The starting design is an antibody Fv that sits against a helix and its neighbouring loops in a BON domain-containing protein from Gemmataceae.

Starting design: VH: EVQLVESGGDLVKPGGSLKLSCAASGFTFSRSVMSWVRQTPDKRLEWVATIQSVLGETYYPDTVKGRFTISRDNAKNTLYLQMSSLKSEDTAMYYCTRARLSDSLGDVILEYWGQGTSVTVSS VL: NIMMTQSPSSLAVSAGEKVTMNCKSSQSLLNEFDNINYLAWYQQKPGQSPKLLIYWASTRESGVPDRFTGSGSGTDFTLTISSVQTEDLAVYYCHQDYDFESQTFGGGTKLEIK

Target: MLHTPTGPVHVLPAHAAEPESTALLLAADIRLRHRGLLRELCIEVRDGGAVLHGHAVSYYGKQMALHEARRIGIAVVANRIVVDH

Modelled complex:
């Protein structure tokens, strides 16, 4: 039996019981998948979407964080991840 | 105090199925990355499955992929391992583990281990 | 899969002696982007579950005595017990989660006290 990450997309909703805590755990899950590309990832919750912050070691890493957020249904309104190097 | 208590281990025939449970307490279960690790009779340790906290994504080695399913019920603070198509090579002590909590995110370091539940696959 | 090879497979020492055991990986466990070696050491005493000792190659888990030191980087790692105590009788395992989708353990080093 296959378990795939492509099931129903989890959206970081305005109605989440603890939106800041959920955003923290989502960022941790994303960083685990991309340890060597992201030194730091933070998802700031706003009305209508999220702002990505953090540090990536390359533009590829910055773009992968955006890809992961969108894959799980987060409406990203700004990608403010800083590229180091 | 963190507690992880496994149950459901049994003697089963090759080709059979078994569902293991791990009752968790003393921490916020829904926020934790959880794994199953087994120890075979020759004392080798083998990673079996991991499930992420919020995303719920699951990961398996090729040796069990397609046969084993890790799942969780956050309302019951319980981790599961559904095993099917069991082979003699699956005979082991199965441990439930919890990853180290970290503000730096994404640890799969196996900080807490249960006492284990024994699975024997034999004719 | 990343192969993890531990040596020696077993050893016996007197209490108070220094013990060194090795773990070698078939590829580097150093992630150059975060500069972390994804290598951990676990202790399993007779009749008990494994217990985390060291993570990230050299960081001691809370409550682990100072006599346990992890070192090394890349493919070669060492666990040192500076003055062995009788309660240190155990099997010690190294573990990599560099490839967290294919985690592996070493075969273990059994430490006995004469």
């Amino acid at each position: 039996m296959l378990h795939t990450p492509t099931g129903p997309v989890h959206v970081l909703p305005a109605h989440a019981a603890e939106p800041e805590s959920t955003a923290l755990l989502l960022a941790a899950d994303i960083r685990l998948r991309h340890r060597g590309l992201l030194r730091e990832l933070c998802i700031e919750v706003r009305d209508g979407g999220a702002v990505l912050h953090g540090h990536a070691v390359s533009y590829y890493g910055k773009q992968m964080a955006l890809h992961e957020a969108r894959r799980i249904g987060i409406a990203v309104v700004a990608n403010r991840i800083v590229v180091d190097h | 105090e963190v507690q992880l208590v496994e149950s459901g281990g049994d003697l089963v025939k090759p080709g059979g199925s078994l569902k293991l449970s791990c009752a968790a307490s003393g921490f916020t279960f829904s926020r934790s990355v959880m794994s199953w690790v087994r120890q075979t009779p020759d004392k080798r340790l083998e990673w079996v499955a991991t499930i992420q906290s919020v995303l719920g994504e699951t990961y398996y080695p090729d040796t069990v992929k397609g046969r084993f399913t890790i799942s969780r019920d956050n309302a019951k603070n319980t981790l599961y391992l559904q095993m099917s198509s069991l082979k003699s090579e699956d005979t082991a002590m199965y441990y439930c583990t919890r990853a180290r909590l970290s503000d730096s995110l994404g640890d799969v370091i196996l900080e807490y281990w249960g006492q284990g539940t024994s699975v024997t696959v034999s004719s | 899969n990343i192969m993890m090879t531990q040596s020696p497979s077993s050893l016996a020492v007197s209490a108070g002696e220094k013990v060194t055991m090795n773990c070698k990986s078939s590829q580097s466990l150093l992630n150059e982007f975060d500069n972390i070696n994804y290598l951990a050491w676990y202790q399993q005493k007779p009749g008990q579950s494994p217990k985390l000792l060291i993570y990230w190659a050299s960081t001691r888990e809370s409550g682990v005595p100072d006599r346990f030191t992890g070192s090394g980087s890349g493919t070669d790692f060492t666990l040192t017990i500076s003055s062995v105590q009788t309660e240190d009788l155990a099997v010690y395992y190294c573990h990599q989660d560099y490839d967290f989708e294919s985690q592996t353990f070493g075969g273990g080093t059994k430490l006995e006290i004469k």

Structures and outcomes alike are computed rather than measured, with every verdict on binding drawn from a score for the predicted interface. Numbering runs sequentially along each chain, and binder residues are marked VH or VL.

CDR-H2 surrounds target D29 with hydrogen bonds, CDR-H3 lies along target L24, A28 and L32, and the VL loops gather around target R35. The starting design is the first running best.

## Round 1: CDR-H3

What does VH L105K do?

It leaves the design level with the running best by the score. Leucine rests against target L24 and A28, whereas lysine finds no steady partner, and the salt bridge from VL D34 to target R31 also disappears. Those contacts seem dispensable here. The change is not kept.

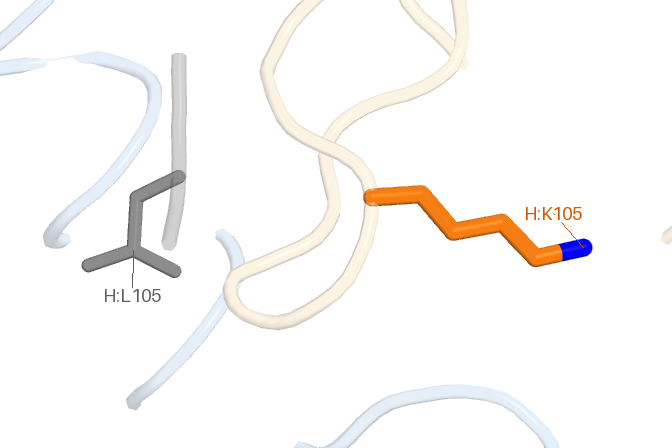
VH L105K, with the old binder laid onto the new pose, shows the old side chain in gray and the new in orange, with no target residue (blue in close-ups) near enough to draw. In every panel, a dashed line is a polar contact in that particular model; some don't hold up in repeat predictions, and the text doesn't count them.

## Round 2: CDR-L3

How does VL D97N fare?

It is inferior by the score and is dropped. Aspartate holds target R35 through a salt bridge and a backbone hydrogen bond, while the variant cannot be placed with confidence. Since asparagine is similar in shape but neutral, the missing charge is the likely cause.

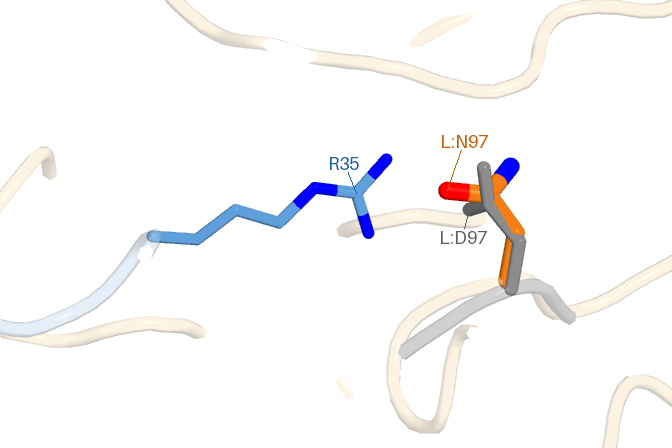
VL D97N is laid onto the earlier design's pose, beside target R35.

## Round 3: CDR-L3

What follows from VL F100N?

By the score, this variant is inferior, so phenylalanine stays. Its ring lies against target L32, and with asparagine no reliable binding position emerges. A small polar amide is probably a poor partner for leucine.

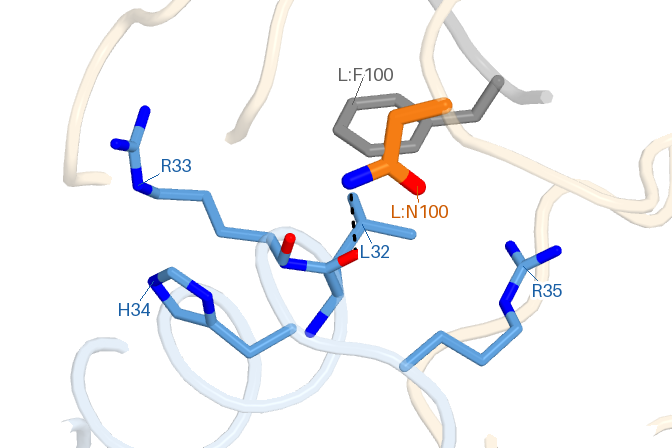
VL F100N appears with target L32, R33, H34 and R35.

## Round 4: CDR-H2

Where does VH Q52S leave the design?

It comes out inferior by the score and is discarded. Glutamine touches target D29 and L32 and hydrogen-bonds to the D29 backbone; with serine, the placement becomes uncertain. Serine may simply be too short to fill the space against the helix.

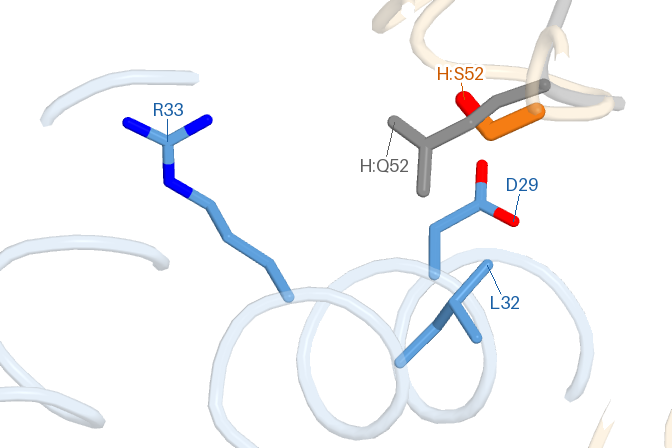
VH Q52S is shown near target D29, L32 and R33.

## Round 5: CDR-H2

What comes of VH Y59F?

The score is about the same. Tyrosine's hydrogen bond to target R33 gives way to packing against the same residue, suggesting that the ring can serve without its hydroxyl. The running best keeps tyrosine.

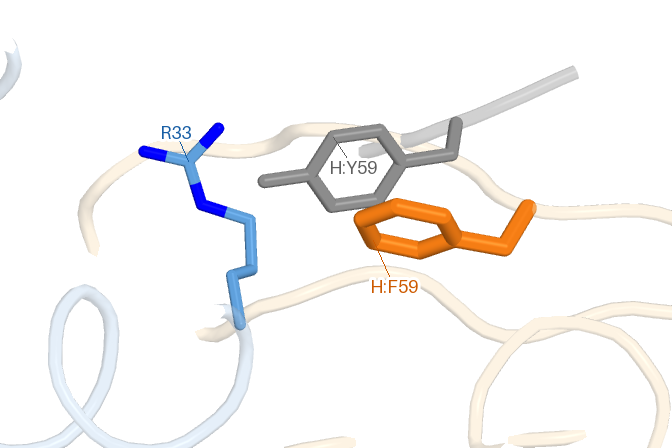
VH Y59F sits beside target R33.

## Round 6: CDR-H3

How does VH S104T compare?

It roughly ties with the running best and is not adopted. Serine and threonine both only graze target R31, so the extra methyl group seems to have little to do. Elsewhere, VH L55 picks up contact with target I30, without evident benefit.

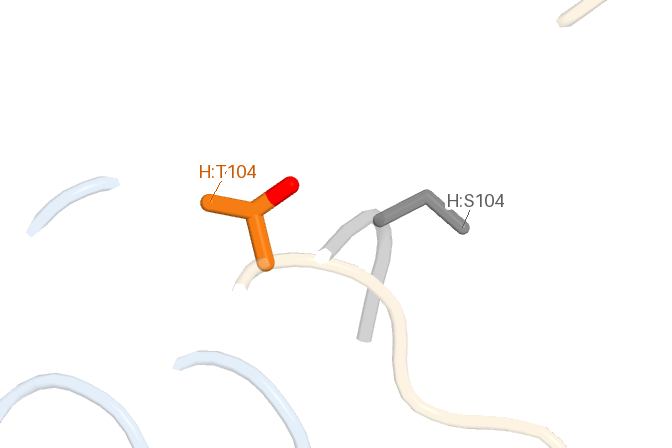
VH S104T has no target residue near enough to draw.

## Round 7: CDR-L3

What happens with VL F100S?

The result is inferior by the score, and the starting design stands. Serine removes the ring that meets target L32, and the complex is no longer confidently modelled. Together with the asparagine result, this points to a need for nonpolar surface here.

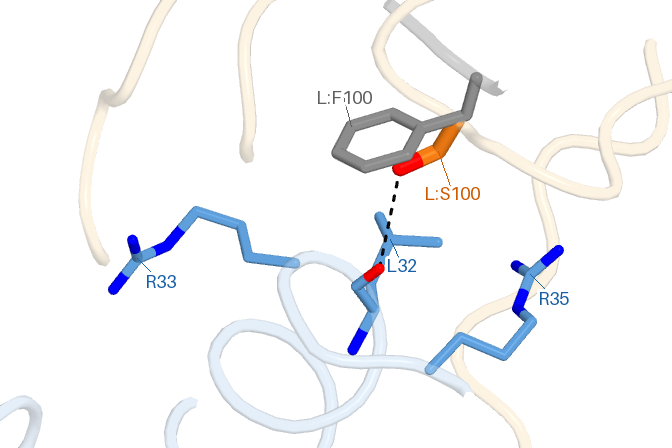
VL F100S appears with target L32, R33 and R35.

## Round 8: CDR-H1 and CDR-H2

What do VH R31N and VH E57D do together?

The pair is superior by the score and gives a new running best. VH N31 still leans on target L25 but gives up arginine's salt bridge to target E18 and hydrogen bond to target S21. The shorter acid, VH D57, keeps the bridge to target R71, loses the one to target R33 and comes near the like charge of target E68. VH L55 gains contact with target I30.

These contacts, mostly losses, do not explain the improvement, and neither change can be credited alone.

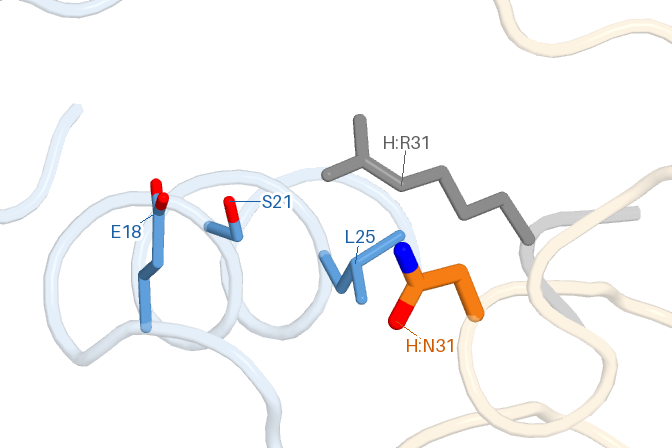
VH R31N is shown with target E18, S21 and L25.

## Round 9: CDR-H3 and CDR-L3

What about VH S104D combined with VL F100V?

The score hardly moves, and neither change is retained. VH position 104 keeps a backbone hydrogen bond to target R31, which requires no particular side chain. Valine meets target L32 as phenylalanine does. Although the pairing limits the conclusion, VL position 100 appears to need a hydrophobic group more than a ring.

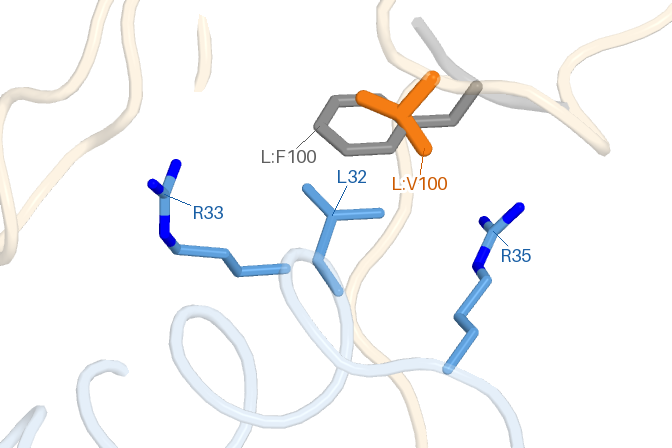
VL F100V lies near target L32, R33 and R35.

## Round 10: CDR-L1

How does the design respond to VL Y38K?

It is far inferior by the score, so tyrosine remains. The ring rests against target R35, whereas the lysine variant has no dependable pose. Lysine probably both removes a flat packing surface and brings positive charge close to the positive arginine.

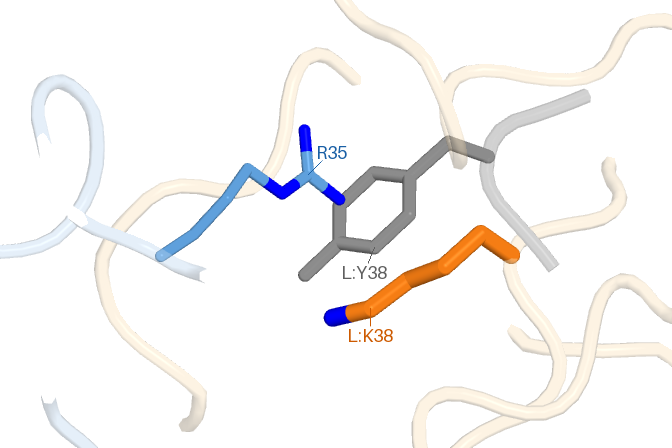
VL Y38K is drawn with target R35.

## Round 11: CDR-L1

What is the effect of VL D34E?

This change is superior by the score and joins the running best. The aspartate has no steady target contact by this stage, but glutamate forms a salt bridge with target R31, plausibly because its extra methylene extends its reach. VL F33 also gains packing against target H55 and D84, and VH D57 is no longer close to target E68, so the benefit may be spread across the interface.

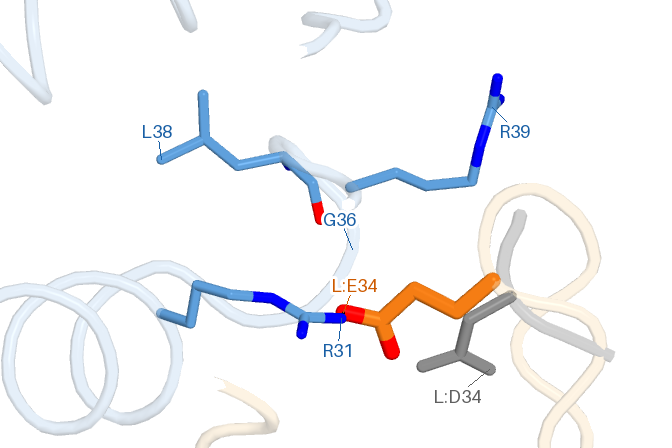
VL D34E appears among target R31, G36, L38 and R39.

## Round 12: CDR-H2

How does VH D57N turn out?

The variant is inferior by the score and is set aside. In the running best, aspartate now forms salt bridges with both target R33 and R71. Asparagine manages only a hydrogen bond to the latter. Both acids tried here can bridge these arginines, which suggests that negative charge is what this position needs.

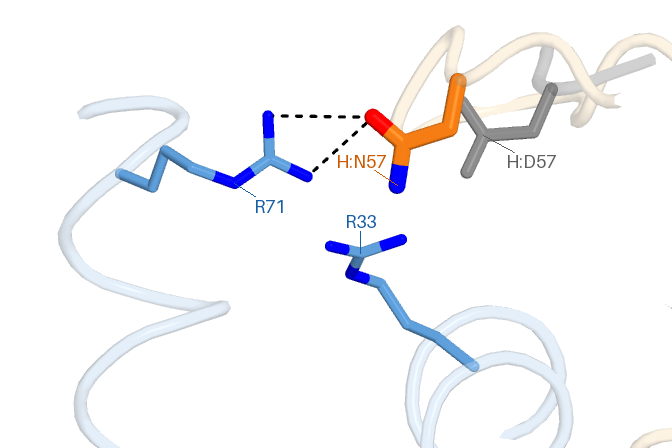
VH D57N is shown with target R33 and R71.

## Round 13: CDR-H3

What results from VH D107Y?

The design is superior by the score and becomes the running best. Aspartate only brushes target L32 and R35, while tyrosine settles against target A28 and L32, a nonpolar patch that likely suits it better than a charged group.

The surroundings shift too. VH V33 and VH I109 take over contact with target L32 from VH Q52 and VH V108. VH G106 loses a backbone hydrogen bond to target R35, and VH D57 again approaches the like-charged target E68.

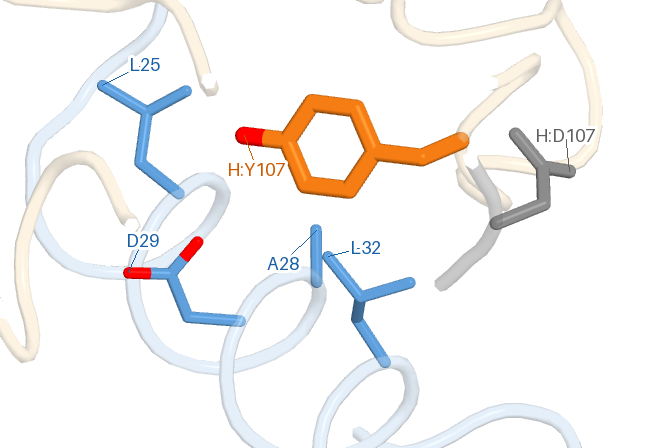
VH D107Y, with the old binder laid onto the new pose, appears beside target L25, A28, D29 and L32.

## Round 14: CDR-H2 and CDR-L1

How do VH Q52L and VL N31F fare as a pair?

By the score they are superior, and both are carried forward. Leucine trades glutamine's hydrogen bond and packing at target D29 for contact with target L32, while VH Y107 now touches and hydrogen-bonds to target D29. VL F31 covers target R35 as well as G36, where asparagine reaches only the glycine. Added nonpolar packing may explain the gain, but each change's share is unknown.

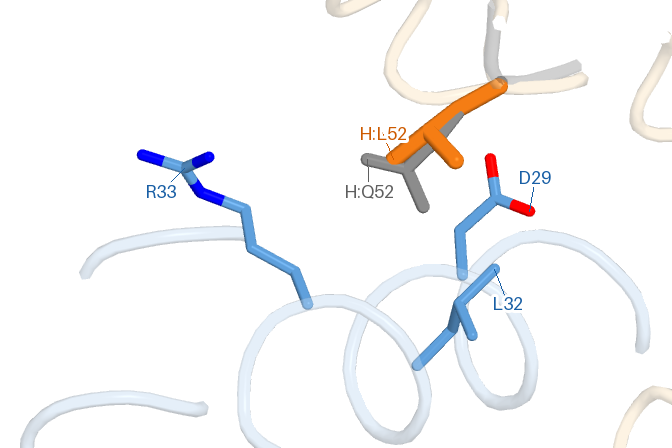
VH Q52L is drawn near target D29, L32 and R33.

## Round 15: CDR-H1 and CDR-H3

Where do VH S30G and VH S104E lead?

They finish about even with the running best, which stays as it is. Glycine loses serine's faint touch on target H15, and glutamate, like the serine it replaces, merely skims target R31. Both side-chain positions seem peripheral: even an acid near an arginine need not form a salt bridge.

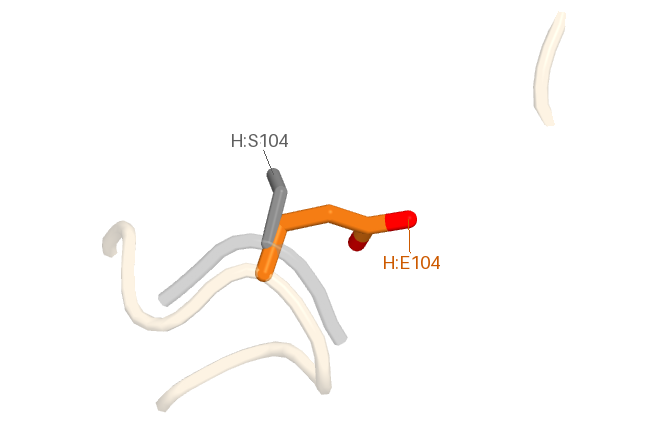
VH S104E is shown with no target residue within drawing range.

## Round 16: CDR-L3

What does VL E101Y yield?

It yields a comparable score and is not taken up. Glutamate scarcely reaches target R33, whereas tyrosine hydrogen-bonds to its backbone. VH L52 also gains contact with target R33, and VH L101 with target L25. Why these additions bring no advantage is unclear from the contacts.

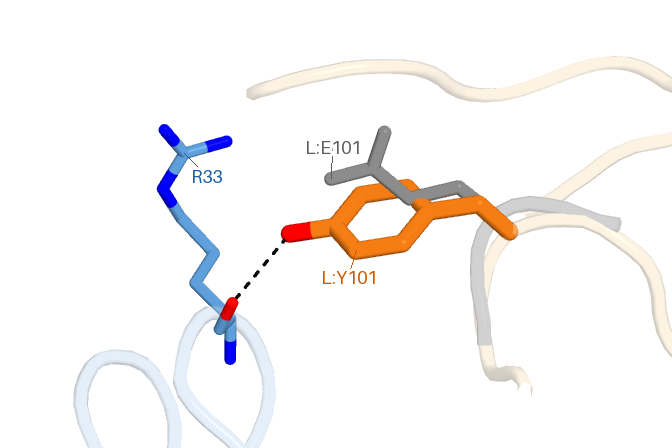
VL E101Y sits next to target R33.

## Round 17: CDR-H3

How does VH Y107L stand against the running best?

The two are much alike by the score, and tyrosine stays. Leucine preserves the packing against target A28 and L32 but loses the contact and hydrogen bond with target D29. VH L105 also loses its backbone hydrogen bond to target R31. Covering the nonpolar patch therefore seems to be the main job of VH position 107.

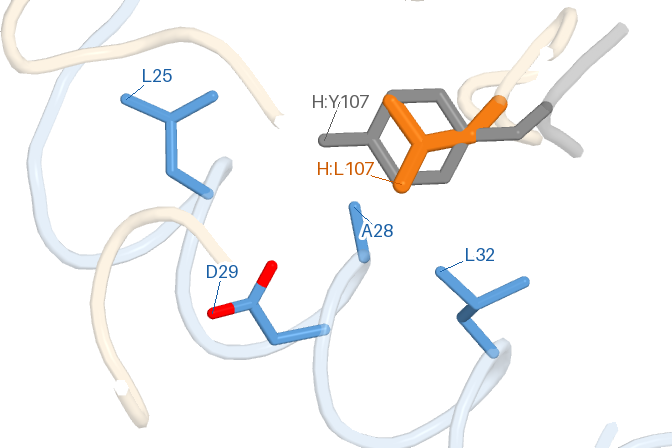
VH Y107L appears with target L25, A28, D29 and L32.

## The overall best

The best design carries VH R31N, Q52L, E57D and D107Y, together with VL N31F and D34E. It is far superior to the start by the score, and its interface is predicted with confidence.

Final design: VH: EVQLVESGGDLVKPGGSLKLSCAASGFTFSNSVMSWVRQTPDKRLEWVATILSVLGDTYYPDTVKGRFTISRDNAKNTLYLQMSSLKSEDTAMYYCTRARLSDSLGYVILEYWGQGTSVTVSS VL: NIMMTQSPSSLAVSAGEKVTMNCKSSQSLLFEFENINYLAWYQQKPGQSPKLLIYWASTRESGVPDRFTGSGSGTDFTLTISSVQTEDLAVYYCHQDYDFESQTFGGGTKLEIK

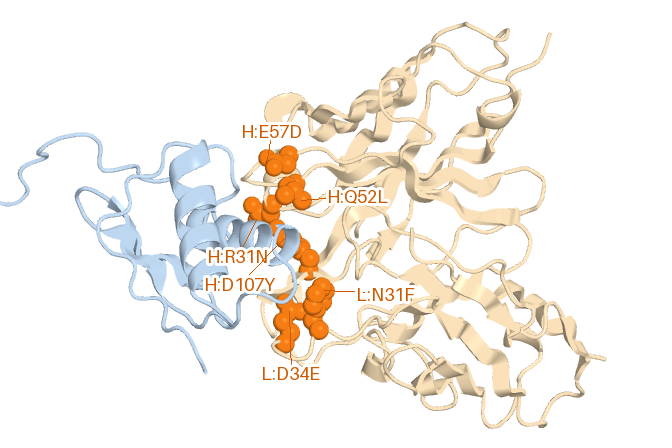
The whole final complex shows the target in pale blue and the binder in pale orange, with side chains that differ from the start as orange spheres.

## What does this target want from a binder?

The predictions favor hydrophobic cover over target A28 and L32: tyrosine or leucine at VH 107, phenylalanine or perhaps valine at VL 100, and a sizeable residue such as leucine at VH 52. Nearby, VH S53, V54 and L55 hydrogen-bond to target D29 in both the starting and final models, though no round tests them.

They also favor acids facing the target's arginines, with VH 57 toward target R33 and R71 and VL 97 toward target R35. Rings flank that last arginine at VL Y38 and VL F31, the latter tested only in a pair. Glutamate is preferred to aspartate at VL 34, although in the final model it meets target G36 instead of bridging to target R31.

The changes to avoid, by these predictions, are neutralizing VH 57 or VL 97, placing small polar residues at VL 100 or VH 52, and above all putting lysine at VL 38, beside target R35.